Minibinder variants against a PRD domain-containing protein

The target is a PRD domain-containing protein from Gammaproteobacteria.

Target sequence: MHERLNLLSQAKVISQEAAQGCTEVSDLLSARLGLASDNEQFQMAITHLARAYDRIQANTPVESGMDPELFEDVAGDPMFESISSLNDEIAEILAITVPESENTFMLSNLLSLHYAAAEE

Starting binder: MRPLRRYRLFIQTEKGFYSKTIETRRGYREAERAFRAFKEEIRRMGVPVDPDDYIALQLVLIPLR

In silico complex, binder last:
Amino acid sequence: MHERLNLLSQAKVISQEAAQGCTEVSDLLSARLGLASDNEQFQMAITHLARAYDRIQANTPVESGMDPELFEDVAGDPMFESISSLNDEIAEILAITVPESENTFMLSNLLSLHYAAAEE
Amino acid sequence: MRPLRRYRLFIQTEKGFYSKTIETRRGYREAERAFRAFKEEIRRMGVPVDPDDYIALQLVLIPLR
Repeated sequence: MHERLNLLSQAKVISQEAAQGCTEVSDLLSARLGLASDNEQFQMAITHLARAYDRIQANTPVESGMDPELFEDVAGDPMFESISSLNDEIAEILAITVPESENTFMLSNLLSLHYAAAEE
Repeated sequence: MRPLRRYRLFIQTEKGFYSKTIETRRGYREAERAFRAFKEEIRRMGVPVDPDDYIALQLVLIPLR
């Protein structure tokens, strides 16, 4: 994960600030969820978070969030409260106020990672 | 008894949003295989989907009522 974030920062895909913050977030998620750093879904979720961080800091968040019907499935999941708490920790680590549009995708990504980590 | 499980698959890029729902009795591994097939389907439409793109991988477990 660390090497991937550094490469993306060097290529100007993400900011250096995003790479630094998301390195800390990836350490939290790896420890909390037991995810391997080479897990493809984990790598993609962290990349999306880093790009979302840059959009938020530039005050150019995505125009609209996840389709409300799709998000109902996320919000209704038994693990939603747990991933919401983890999402709050992530926002605190990154020192950001997450717009609602971005937050729907961030929460959905966390829920997906939860199930990736919990696979039988 | 093997309960039927529904998974929502979606891909969010800077260029577009793509989703589908699948039903399976085999659980997460079958949903993950379906997701890879979905990525390939989107790639054939001319949308780049590689590890460095904006892709939100969503595998949402929805219990069948």

All structures and binding outcomes here are computed predictions, not measurements.

Q: Binder Phe10 rests against target Met66 and Phe105, and binder Lys39 forms a salt bridge with target Glu40. Is Phe10Thr with Lys39Met an upgrade over the starting design?

A: No, it's a predicted downgrade. The variant has no reliable modelled placement. Reduced nonpolar bulk, the lost charge, or both may be responsible.

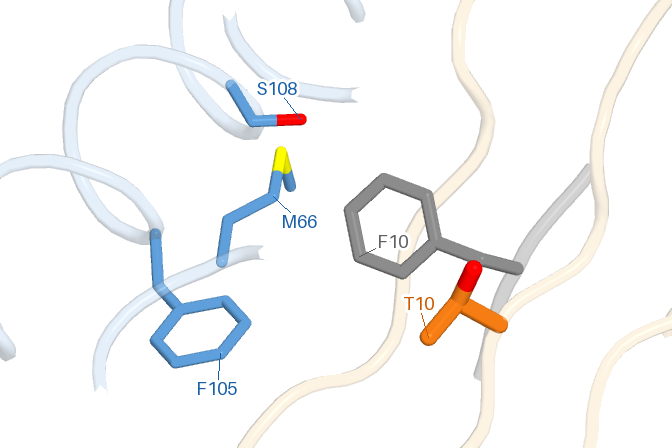
Phe10Thr near target Met66, Phe105 and Ser108, with the old side chain gray, the new one orange and target residues blue. Throughout, dashed lines are the polar contacts of just the one model drawn; a bond that most other predictions lack is treated as absent in the text.

Q: Binder Leu59, in strand 3, grazes target Gln41 and Tyr115. How does Leu59Val bind compared with the running best, still the starting design?

A: It is predicted to bind more weakly, and cannot be placed with confidence. Valine's shorter, branched shape may fit poorly, though leucine's faint contacts explain little.

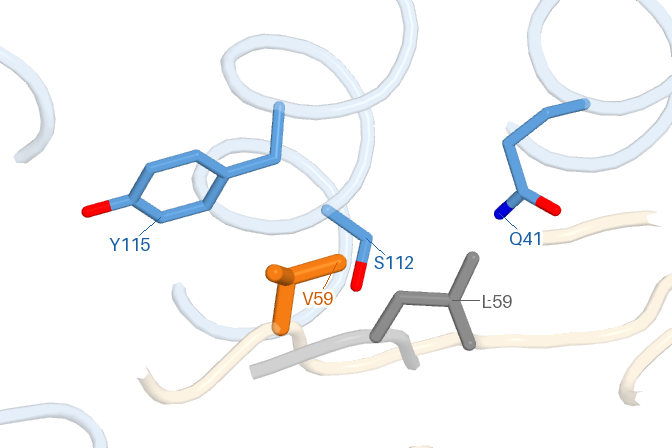
Leu59Val near target Gln41, Ser112 and Tyr115.

Q: I need a binder at least as good as the running best. Does Tyr54His, changing a loop residue that lies against target His48, clear that bar?

A: No, it is predicted to fall short. No dependable binding arrangement emerges, perhaps because the smaller, more polar ring offers less packing surface.

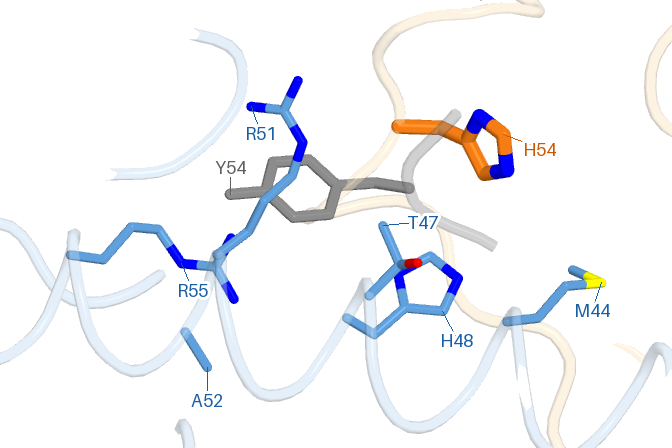
Tyr54His near target Met44, His48 and Arg51.

Q: Binder Glu32, in helix 1, brushes target Gln41, and binder loop residue Ile55 contacts target Met44. Is Glu32Arg with Ile55Asn an upgrade?

A: Yes, it's a predicted upgrade, and both mutations are kept. Neither new residue holds a steady target contact, but the binder shifts. Its Tyr54 backbone hydrogen-bonds to target Arg51, its Gln58 bonds to target Ser108, and its Val60 meets target Ser112. This repositioning may explain the gain, which cannot be assigned to either mutation alone.

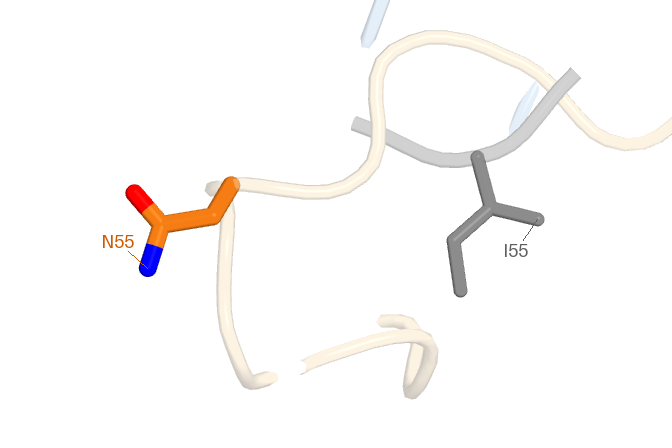
Ile55Asn, with the old binder overlaid on the new pose and no target residue close enough to draw.

Q: Binder Gln58, in strand 3, lies against target Phe105 and hydrogen-bonds to its backbone and to target Ser108 and Asn109. How does Gln58Ala compare with the running best?

A: It is predicted to bind far more tightly and becomes the running best. Alanine keeps only the Phe105 packing, but binder Leu57 now reaches that ring too. The backbones of binder Leu57 and Leu59 gain hydrogen bonds to target Asn109 and Gln41, respectively. A small side chain probably lets the strand settle closer, outweighing glutamine's lost bonds.

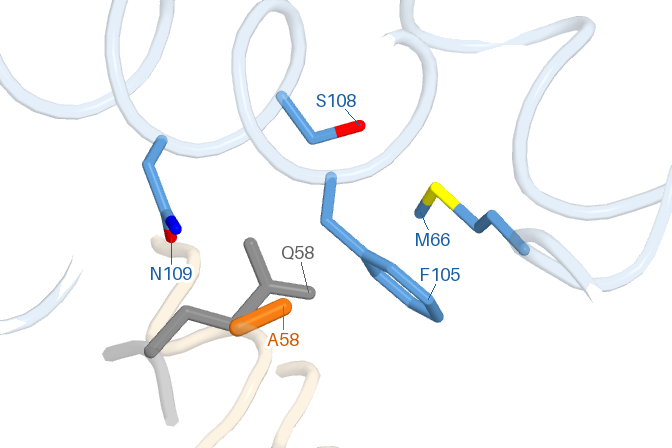
Gln58Ala near target Phe105, Ser108 and Asn109.

Q: Binder Tyr54 contacts target Val13 and Arg51, and binder Ala58 touches target Phe105. Does Tyr54Asp with Ala58Ser at least match the running best?

A: No, the prediction falls short. Binder Asp54 forms a salt bridge with target Arg51, while binder Ser58 keeps its packing and hydrogen-bonds to target Asn109. These polar links may not repay the loss of tyrosine's packing or the cost of burying a hydroxyl.

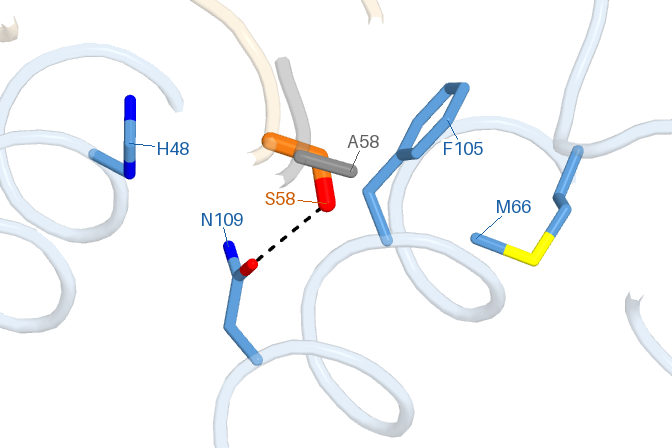
Ala58Ser near target Phe105 and Asn109.

Q: Binder Ile62, in strand 3, nestles among target Asp73, Leu111, Ser112 and Tyr115. Is Ile62Arg an upgrade?

A: No, it's a large predicted downgrade. Arginine forms salt bridges with target Asp73 and Asp77 but keeps only the Leu111 packing, and binder Arg8 loses its own bridge to Asp73. The site seems to prefer compact nonpolar bulk to a competing charge.

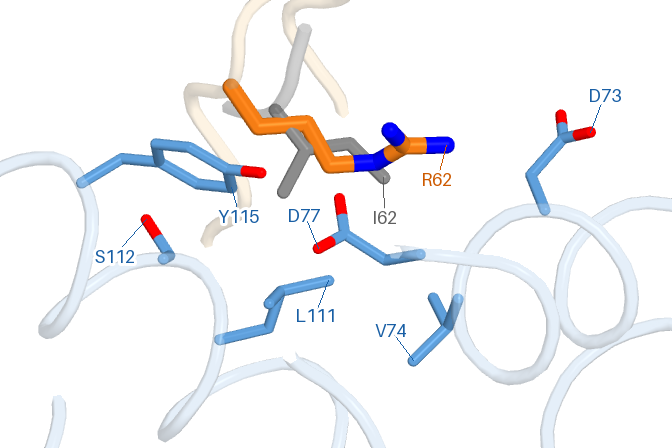
Ile62Arg near target Asp73, Asp77, Leu111 and Tyr115.

Q: Binder Val60, also in strand 3, sits against target Ser108 and Ser112. Describe how Val60Lys binds compared with the running best.

A: Predicted binding is far weaker, with no trustworthy placement. There is probably too little room against the target helix for a long, charged side chain.

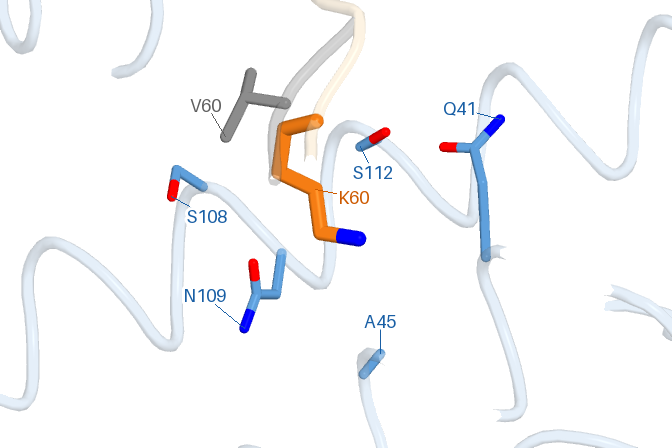
Val60Lys near target Ser108, Asn109 and Ser112.

Q: Binder Phe17, in strand 2, leans on target Leu70. With the running best as the bar, does Phe17Lys clear it?

A: Yes, it roughly matches it in the prediction, though it is not kept. Lysine only skims target Asp67, while binder Ile62 picks up target Val74. The ring appears dispensable.

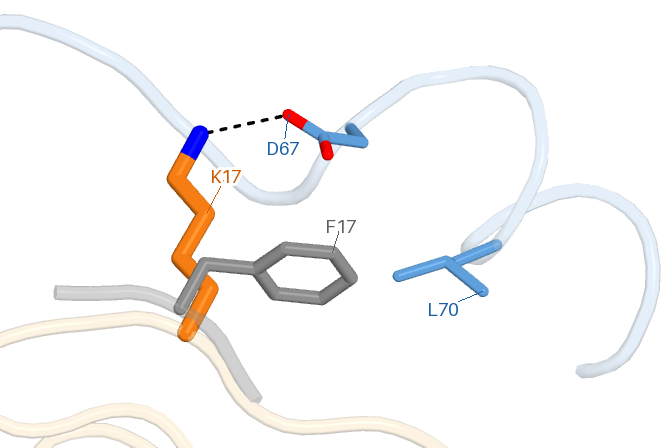
Phe17Lys near target Asp67 and Leu70.

Q: Binder Arg8, in strand 1, touches target Leu70 and forms a salt bridge with target Asp73. Binder Pro63, in strand 3, meets target Tyr115. Is Arg8His with Pro63Ile an upgrade?

A: No, it's a large predicted downgrade. Both positions keep their partners, but a hydrogen bond replaces the salt bridge. The binder shifts, and its Gln12 and Tyr28 lose target Phe105 and Tyr115, respectively. Losing the charge, proline's rigidity, or both could be the cause.

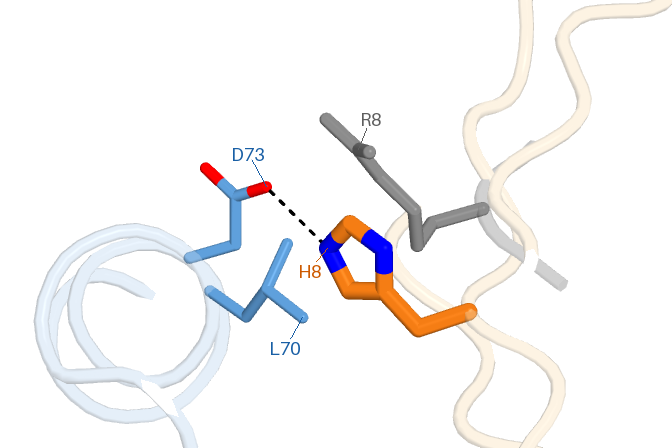
Arg8His near target Leu70 and Asp73.

Q: Binder Leu59 now packs against target Met44 and His48, with backbone hydrogen bonds to target Gln41 and Asn109. How does Leu59Gln compare with the running best?

A: It is predicted to bind about as well, and leucine stays. Glutamine retains the backbone bonds and Met44 contact, and hydrogen-bonds to target His48. Taken with the earlier valine, this suggests that reach and shape matter more here than polarity.

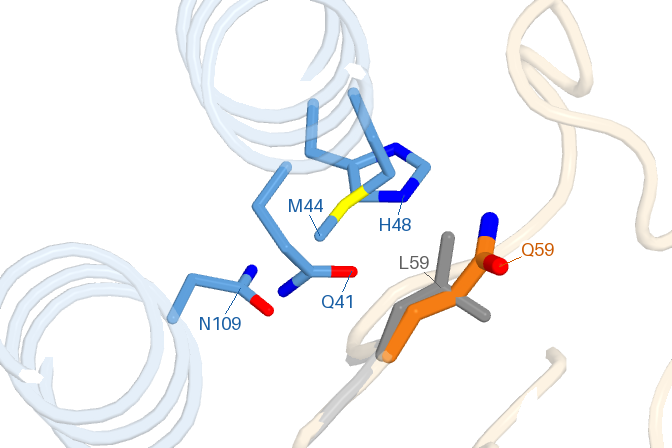
Leu59Gln near target Gln41, Met44, His48 and Asn109.

Q: Binder Phe10, in strand 1, now lies on target Met66 and Leu70. Is Phe10Ile at least as good as the running best?

A: Yes, it is predicted to surpass it and is carried forward. Isoleucine keeps both contacts, while binder Phe17, Ser19 and Ile62 gain target Asp67, Leu70 and Val74, respectively. A smaller but still hydrophobic side chain probably lets its neighbours approach.

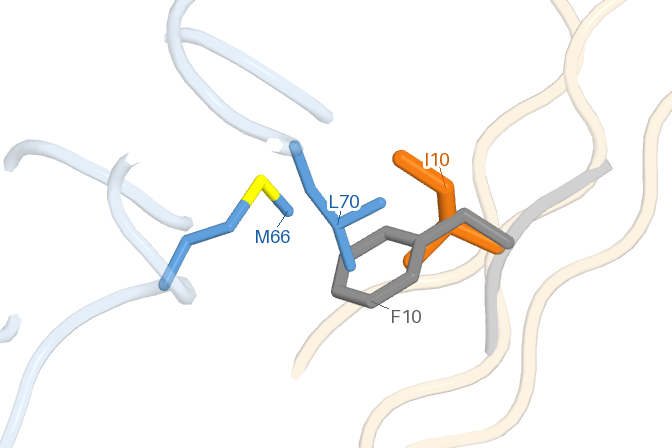
Phe10Ile near target Met66 and Leu70.

Q: Binder Leu57, in strand 3, contacts target Val62 and Phe105, and its backbone bonds to target Asn109. Is Leu57Lys an upgrade?

A: No, it's a predicted downgrade. The contacts persist, so they do not explain the drop. Holding a charge beside nonpolar residues may be costly.

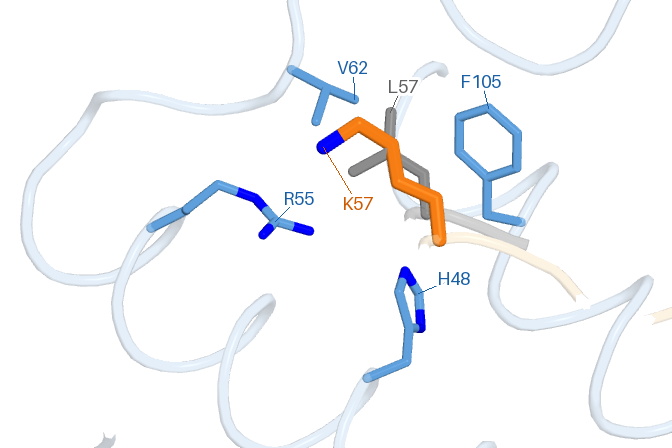
Leu57Lys near target Val62 and Phe105.

Q: Binder Tyr28, in helix 1, spans target Tyr115, Ala116 and Glu119. Describe how Tyr28Arg binds compared with the running best.

A: It is predicted to bind far more weakly. Binder Arg28 and Arg32 both form salt bridges with target Glu119, but packing on target Ala116 disappears, as do backbone bonds from binder Asp53 and Ala56 to target His48. The broad ring probably helps seat the whole binder.

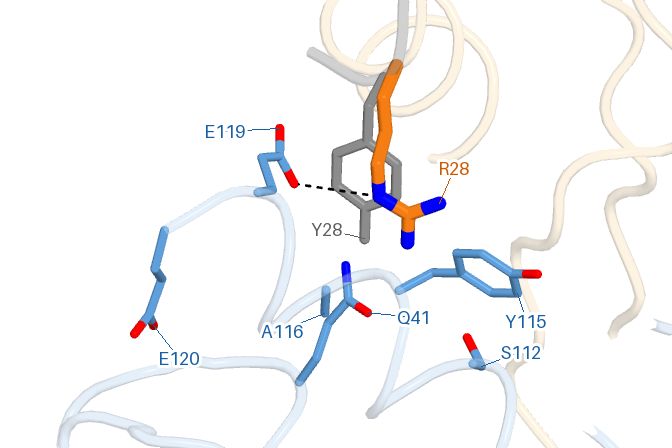
Tyr28Arg near target Tyr115, Ala116 and Glu119.

Q: Binder Leu57 touches target Val62 and Phe105, and binder Val60 touches target Ser108 and Ser112. Does Leu57Phe with Val60Phe meet the standard of the running best?

A: No, it is predicted to fall far short. The binder moves, putting its Phe57 on target Glu40, Gln41 and Met44, and its Phe60 on target Val74, Leu111 and Tyr115. One or both rings are probably too bulky for the original fit.

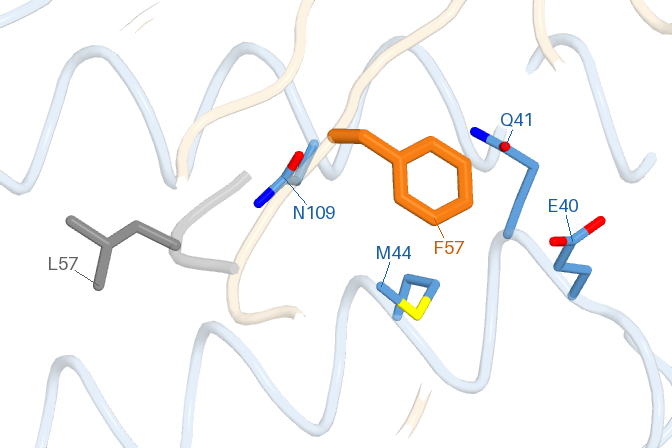
Leu57Phe near target Glu40, Gln41 and Met44, with the old binder overlaid on the new pose.

Q: Binder Ser19, in strand 2, touches target Leu70. Is Ser19Lys an upgrade?

A: No, it's a predicted downgrade. Lysine keeps that contact, and the backbone of binder Pro51 gains a hydrogen bond to target Arg4, so the contacts leave the decline unexplained.

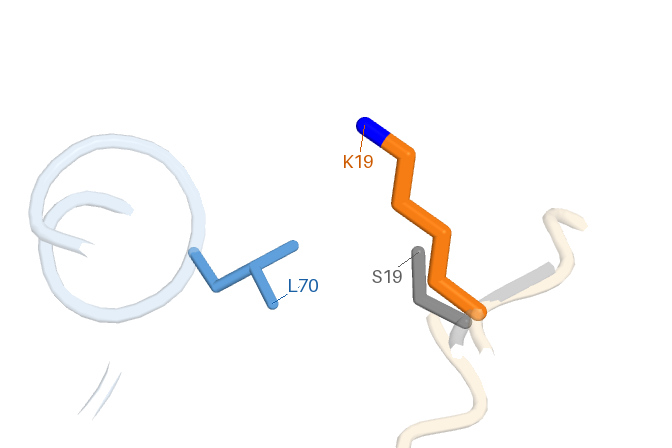
Ser19Lys near target Leu70.

Q: Binder Ile10 rests on target Met66 and Leu70, and binder Tyr28 on target Tyr115, Ala116 and Glu119. How does Ile10Phe with Tyr28Pro compare with the running best?

A: Its predicted binding is far weaker. Binder Phe10 trades target Leu70 for Ser108, and binder Pro28 retains only target Glu119. Both mutations may contribute, since one undoes an earlier gain and the other removes an aromatic ring and could distort the helix.

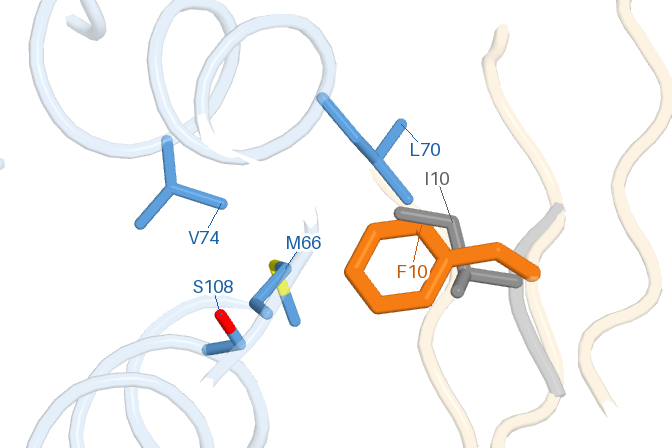
Ile10Phe near target Met66, Leu70 and Ser108.

Q: Binder Gln12, in strand 1, contacts target Phe105, while binder loop residue Asp52 scarcely reaches target Arg4. Does Gln12Ile with Asp52Gln at least equal the running best?

A: No, it is predicted to fall short. Isoleucine keeps the Phe105 contact and glutamine hydrogen-bonds to Arg4, but binder Ile10, Phe17 and Ser19 lose target Met66, Asp67 and Leu70, respectively. That loosening may explain the result, and either mutation could cause it.

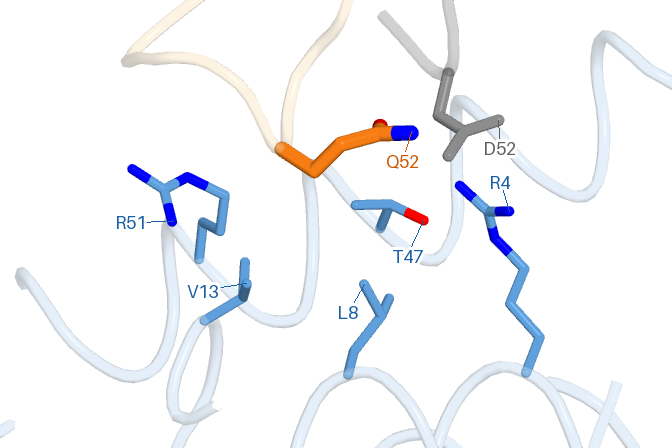
Asp52Gln near target Arg4, Thr47 and Arg51, with the old binder overlaid on the new pose.

Q: Binder Arg8 forms a salt bridge with target Asp73. Is Arg8His alone an upgrade?

A: No, it's a predicted downgrade. Histidine touches target Leu70 and hydrogen-bonds to Asp73, while binder Phe17, Ser19 and Asp53 lose contacts. Shorter and mostly neutral, it is probably a poor substitute for arginine beside this acid.

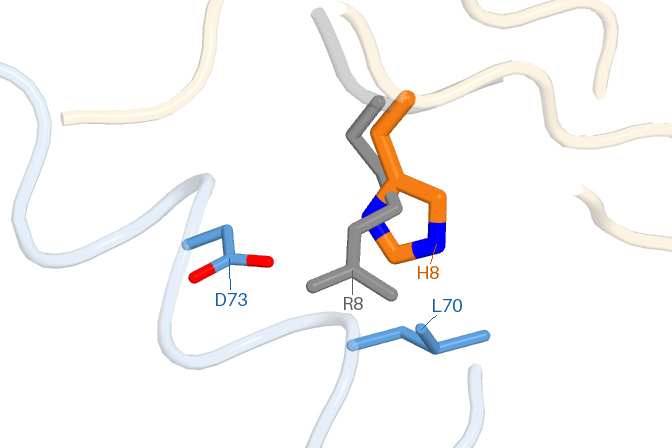
Arg8His near target Leu70 and Asp73.

The best design overall carries Phe10Ile, Glu32Arg, Ile55Asn and Gln58Ala. Its interface is confidently modelled, and it is predicted to bind far better than the start.

Final binder: MRPLRRYRLIIQTEKGFYSKTIETRRGYREARRAFRAFKEEIRRMGVPVDPDDYNALALVLIPLR

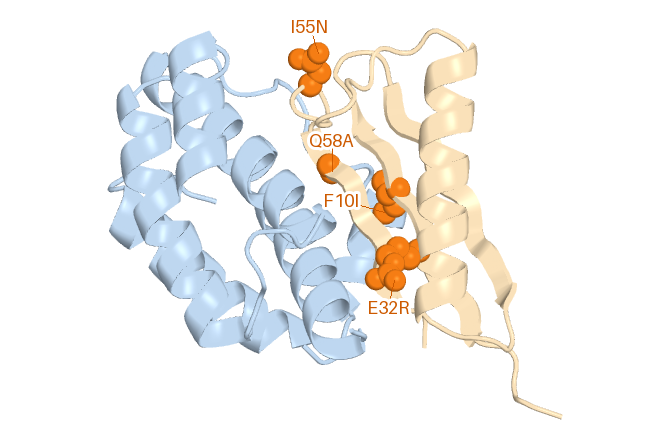
The final complex, with the target pale blue, the binder pale orange and side chains that differ from the start as orange spheres.

The predictions favor a binder whose strand 3 lies close enough for backbone hydrogen bonds to target Gln41, Asn109 and Ser112. Along it, they prefer nonpolar Leu57 and tiny Ala58 against target Phe105, compact Val60 against target Ser108 and Ser112, and hydrophobic Ile62 against target Val74, Leu111 and Tyr115. Binder position 59 accepts leucine or glutamine.

Around that strand, they favor the binder's positive Arg8 beside target Asp73, its medium-sized Ile10 on target Met66 and Leu70, and its aromatic Tyr28 and Tyr54 on target Tyr115 and Arg51, respectively. They disfavor long, positively charged side chains at binder positions 19, 28, 57, 60 and 62, paired rings at 57 and 60, and new salt bridges bought at the expense of close packing.